The target is a DUF523 domain-containing protein.

Target sequence: MKQEKVLVSACLLGIRTRYDGSASVSQKVLKLCKTKCCIPVCPEQLAGFSTPRPPMEFRGGDAECVLKGCGKIVRVESGEDVTLKMLKGAKEALKLLEITGGVAFAILKERSPSCGVNKVYVDGEIVDGTGIFAYLLKKEGVKVYSEEELS

Starting binder sequence: QNVDDVDIFFVYDEETGKELVLTMEAFLSEEDNDPKYRLVLYSEDGLVDQEEPDAADFDSKEAIMEAFVEKNGLKPEEEDDQ

Every structure here is a prediction, and every outcome is computed from those structures rather than measured.

The first variant, I8V+V21I+E25Y+Q50N, is predicted to be neutral against the parent, meaning the best design so far, here the starting binder. Binder V8 keeps the backbone hydrogen bond to target K91 but loses the packing of the larger isoleucine, while I21 covers target L84, L87 and K88 as valine does. Y25 trades a salt bridge with target K139 for contact with target K68, and N50 gives up a marginal contact. Gains and losses may cancel, and none of the swaps is kept.

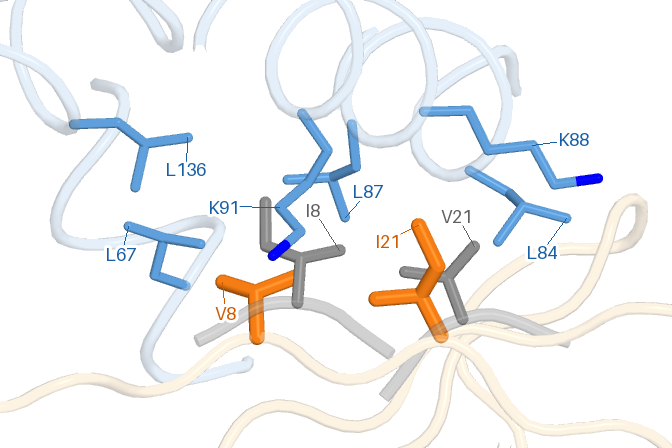
Binder swaps V21I and I8V, with old side chains in gray, new ones in orange, and target residues including L84, L87, K88 and K91 in blue. In every panel, a dashed line is a polar contact in that particular model; the discussion ignores those that don't recur across predictions.

T23F+V40D is predicted to bind far worse. In the parent, binder T23 rests against target L67 and L87, and binder V40 against target K68 and G69. The variant cannot be placed reliably on the target, so the cause is an inference: phenylalanine may be too bulky for the space, or aspartate may bring a charge into a spot shielded from water.

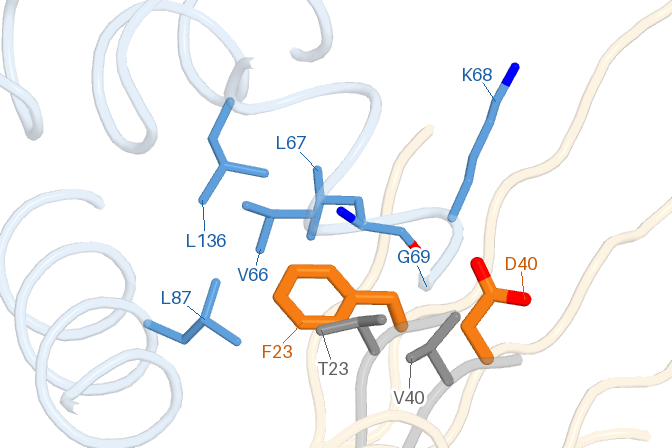
T23F and V40D beside target V66, L67, K68, G69 and L87.

D4N leaves the score essentially unchanged and is not retained. Binder D4, on the first strand, forms a salt bridge with target K139, whereas the uncharged asparagine only grazes that lysine. The ion pair appears to be worth little, as is common where water competes for both charges.

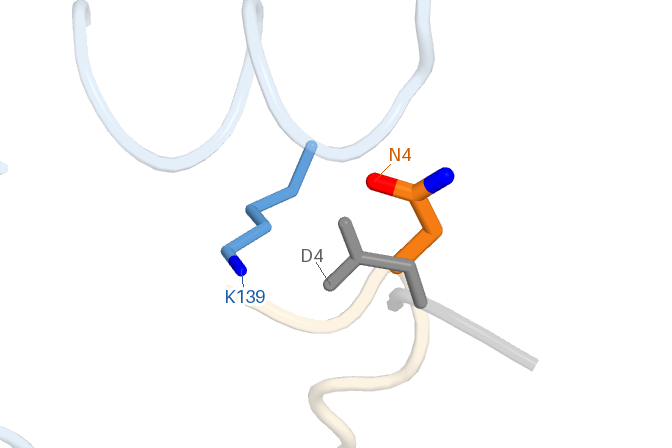
Binder swap D4N next to target K139.

V6E is also predicted to be neutral, and the parent stands. Binder V6 nestles against target L67, L136 and K139. Glutamate gives up that packing for a salt bridge with target K91, and binder L47 loses its contact with target G69. The new charge pair may roughly repay the lost nonpolar contact.

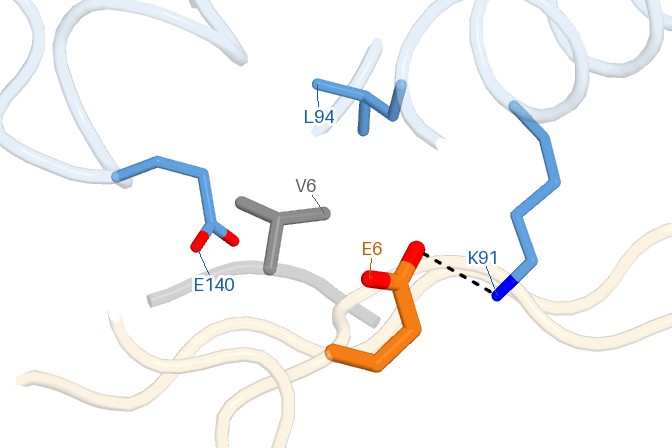
V6E with target K91, L94 and E140, the old binder overlaid on the new pose.

L74A is superior by the score and becomes the parent. Position 74 lies on the binder's fifth strand, where neither leucine nor alanine makes lasting contact with the target, so direct contacts do not explain the gain. An effect on how the binder folds or presents its strands is possible.

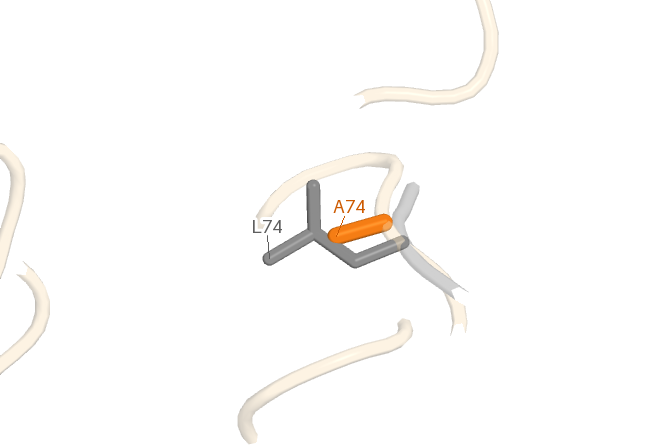
Binder swap L74A, with no target residue near enough to draw.

On this new parent, L20A+Y42D is predicted to be strongly deleterious, and no dependable complex emerges. Binder L20 only brushes target L84. Binder Y42, on the third strand, lies against target V66, T83 and L87 and hydrogen bonds to the backbone of target V66 and G71. A short, charged aspartate has neither the ring's surface nor its reach, making Y42D the likelier cause, although it is not tested alone.

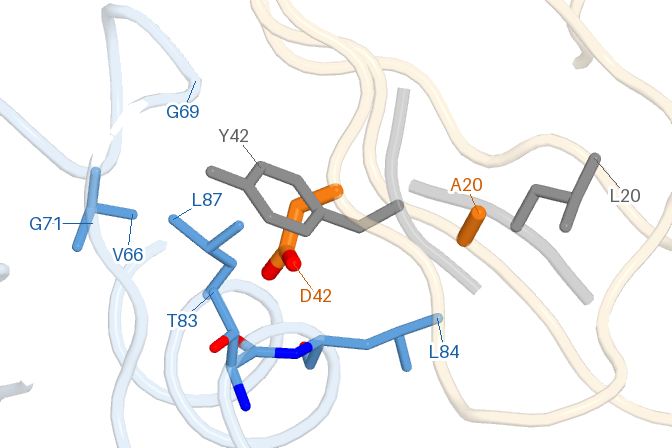
Y42D and L20A overlaid on the parent's pose, near target V66, G71, T83, L84 and L87.

I8W+V40E is far inferior by the score. The parent's I8 packs against target K91 and L136 and makes a backbone hydrogen bond to K91, while its V40 sits on target K68 and G69. The variant's binding geometry is uncertain. Tryptophan may crowd the first strand away from the target helix. An acid at position 40 is again suspect, since a nearby lysine does not guarantee a useful salt bridge.

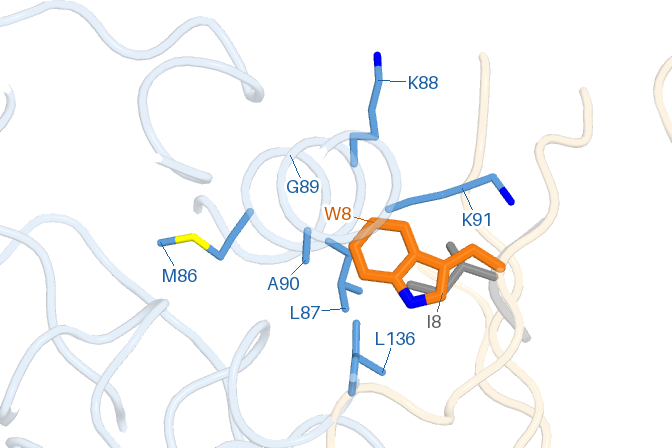
I8W overlaid on the parent's pose, among target L87, K88, A90, K91 and L136.

E25T+E44M is predicted to bind much worse, with no trustworthy placement on the target. In the parent, binder E25 hydrogen bonds to target Y135 and both packs and pairs its charge with target K139. Binder E44, in a loop, only skims target D81 and L84. Threonine probably cannot reach the partners of E25, yet the first variant tolerates losing that glutamate. The cause may therefore be threonine in particular, E44M or the combination.

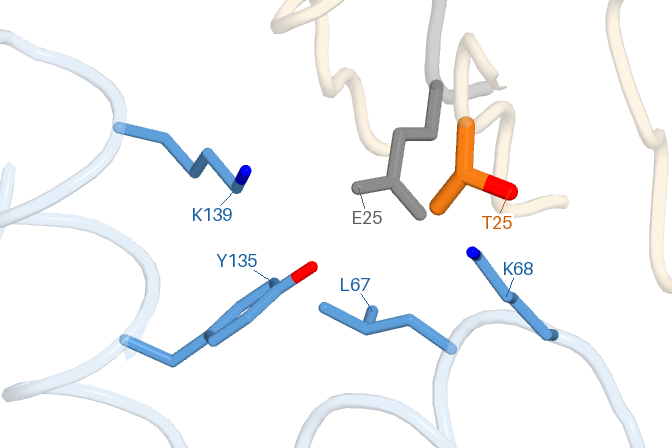
E25T with target L67, K68, Y135 and K139.

N2S is level with the parent by the score and is not carried forward. This loop position near the binder's N terminus has no persistent target contact with either side chain, so an exchange of small polar residues plausibly has little to alter.

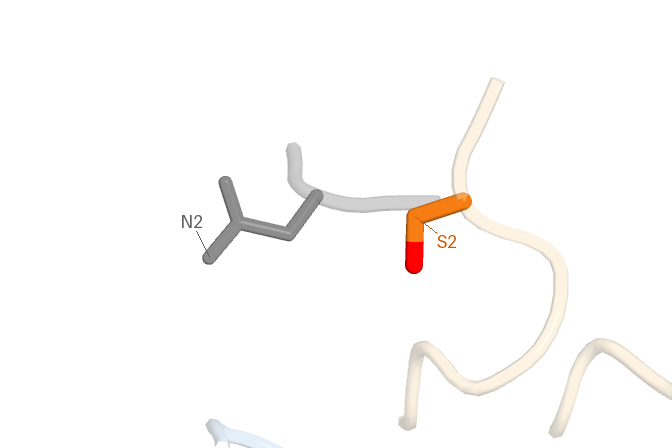
N2S, with the old binder overlaid on the new pose and no target residue within drawing range.

For V21I+E25D+E44R+L47I, the prediction is strongly deleterious, and the bound arrangement is too uncertain to read. V21I is tolerated in the first variant, and binder L47 now has only a glancing contact with target G69, so suspicion falls on the other swaps. Aspartate at 25 keeps the charge but shortens the reach toward target Y135 and K139. E44R reverses a charge on a binder facing a lysine-rich site. Both variants that replace E44 fare badly, though neither isolates it.

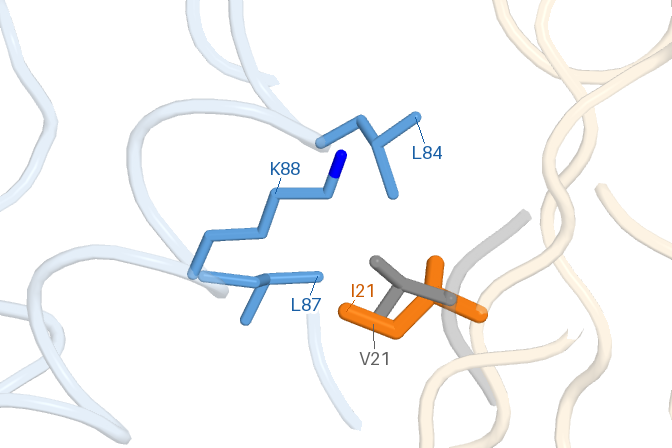
V21I against target L84, L87 and K88.

E19S+E25R is likewise far inferior by the score. Both swaps remove acids from the binder's second strand, where E19 pairs with target K88 and E25 with target K139. No reliable complex is available to inspect, but serine cannot form a salt bridge, and arginine would put positive charge near target K68 and K139. Lost attraction combined with new repulsion is a reasonable reading.

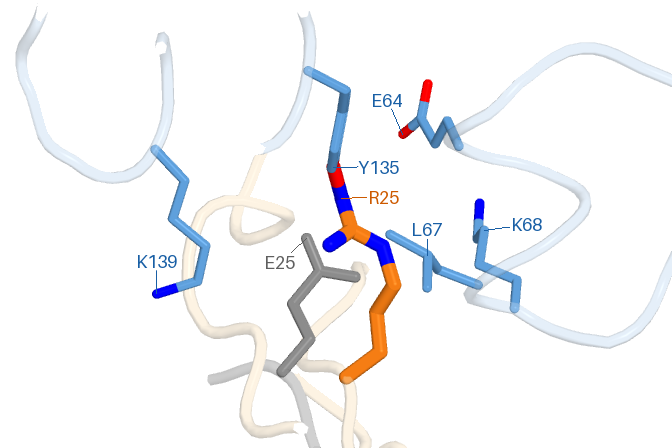
E25R amid target E64, L67, K68, Y135 and K139.

F10Y+E19A+E25R+Y42Q is predicted to bind far worse, and its position on the target is unresolved. It again removes the acid that meets target K88 and reverses the charge facing target K139. It also replaces the ring covering target V66, T83 and L87 with a flexible, polar glutamine. Any of these could hurt, and together they obscure the effect of F10Y beside target K88 and K91.

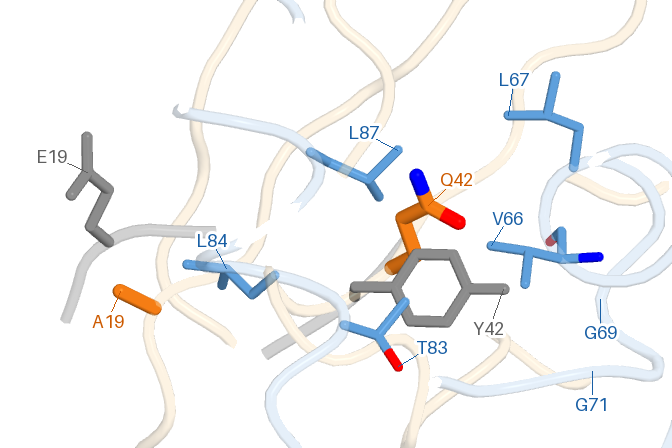
Y42Q and E19A overlaid on the parent's pose, with target residues including V66, G71, T83, L84 and L87.

D4N+F10Y is predicted to bind far better, and both swaps join L74A in the parent. Binder Y10 preserves the ring's packing against target K88 and K91, whose long side chains offer nonpolar surface, and gains a hydrogen bond to target E92, which suits its added hydroxyl. Binder N4 settles against target K139, which D4 hardly reaches in the L74A design. Since D4N alone is neutral on the starting binder, F10Y is the likelier source, though the swaps may act together.

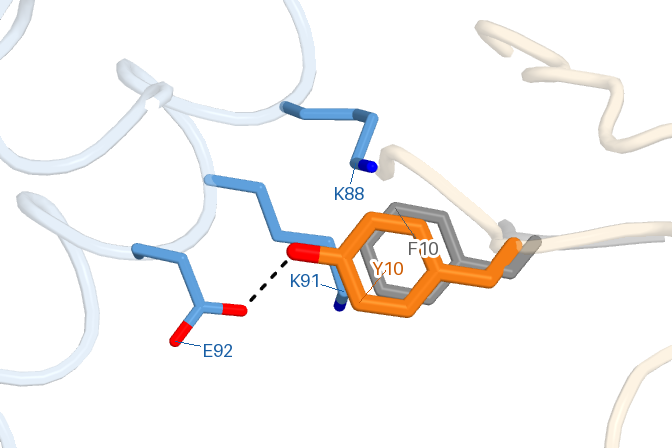
F10Y alongside target K88, K91 and E92.

N4Q+L20M+V21I+Q50V is predicted to be beneficial, and all four swaps are carried forward. The contacts do not readily explain why. Binder Q4 has less contact with target K139, M20 remains at the fringe of target L84, and I21 meets the same target L84, L87 and K88. V50 loses a hydrogen bond to the backbone of target K68. Meanwhile binder E25 leaves its salt bridge with target K139 and leans on target L67. Isoleucine may fill its patch more fully and valine may favor the fourth strand's shape, but no swap can be credited separately.

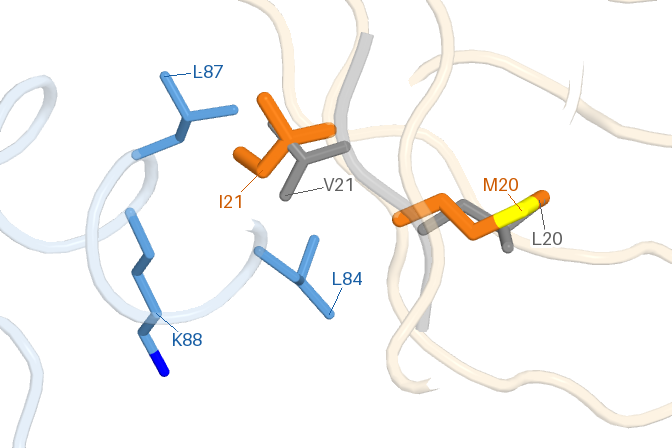
V21I and L20M near target L84, L87 and K88.

I8L+E25S is inferior to this parent by the score. Binder L8 keeps the backbone hydrogen bond to target K91 and the packing against K91 and L136, and also reaches target L87. The short S25 loses the hydrogen bond to target Y135 and scarcely meets target L67. Elsewhere, binder V6 comes off target K139, and binder T23 exchanges packing against target L87 for a hydrogen bond to the L67 backbone. The new contacts evidently do not make up for what is disturbed.

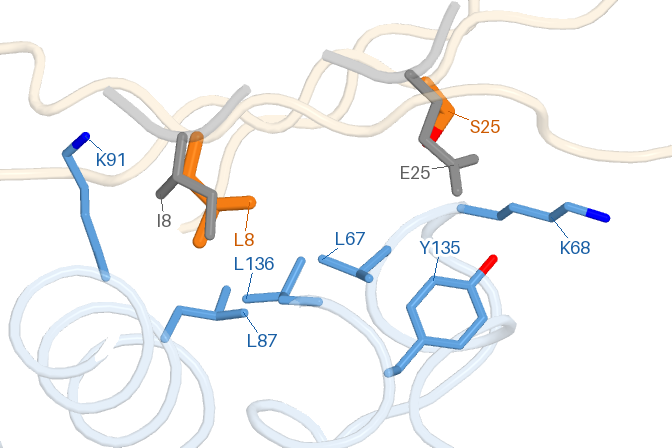
I8L and E25S with target L67, K68, L87, K91, Y135 and L136.

E25S alone is predicted to be neutral, so the parent is unchanged. The hydrogen bond to target Y135 again disappears, as does the packing of binder V6 on target K139 and binder T23 on target L87. Binder I8 shifts from target L136 to L87, and binder R38 gains a hydrogen bond to the backbone of target K68. This points to I8L, alone or together with serine, as the liability in the previous variant. Isoleucine's beta-branched shape may suit the strand better than leucine's.

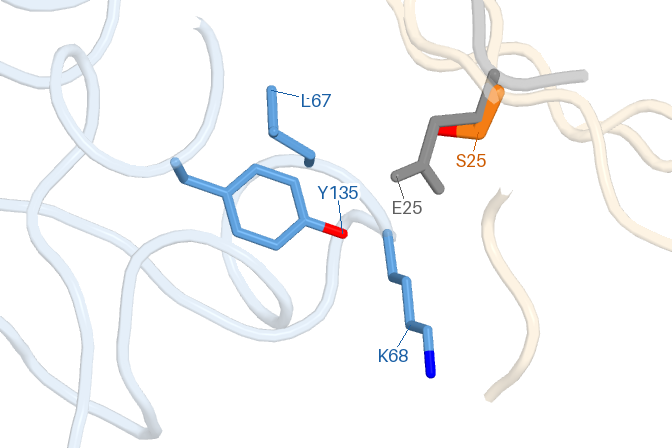
E25S beside target L67, K68 and Y135.

The best design overall carries D4Q+F10Y+L20M+V21I+Q50V+L74A. It is far superior to the start by the score, and its interface is predicted with confidence.

Final binder sequence: QNVQDVDIFYVYDEETGKEMILTMEAFLSEEDNDPKYRLVLYSEDGLVDVEEPDAADFDSKEAIMEAFVEKNGAKPEEEDDQ

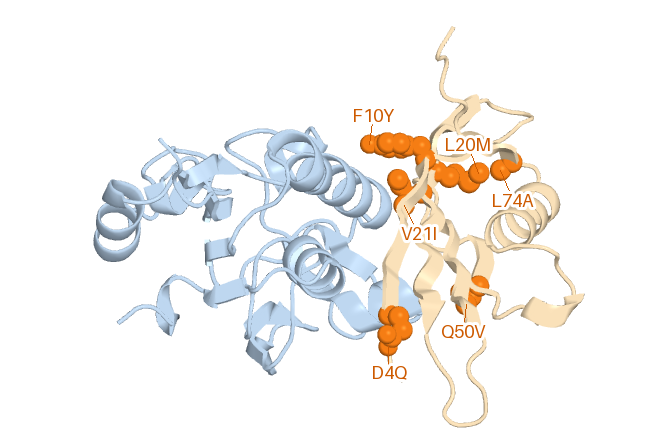
The whole final complex, with the target in pale blue, the binder in pale orange and side chains that differ from the start as orange spheres.

The predictions favor a binder whose first three strands lay nonpolar side chains across the target's leucines and lysine stems, with polar groups placed to meet specific partners. Tyrosine is preferred at binder position 10, where it covers target K88 and K91 and hydrogen bonds to E92. It also suits position 42, where it covers target V66, T83 and L87 and bonds to the target backbone. Branched side chains of modest size fill the space between: isoleucine at 8, isoleucine or valine at 21, threonine at 23 and valine at 40. Glutamate at 19 complements target K88.

Binder positions 2, 4 and 6 accept the polar swaps tried, and position 25 accepts serine in the final background, so a salt bridge to target K139 appears optional. Alanine is favored over leucine at 74, although it lies outside the interface.

The predictions disfavor variants with large aromatics at binder position 8 or 23, leucine at 8, acids at 40, or loss of the ring at 42. The same holds for variants that remove the acid at 19 or 44, or put arginine, threonine or aspartate at 25. All of these warnings come from combined swaps, so each marks a suspect rather than an isolated cause.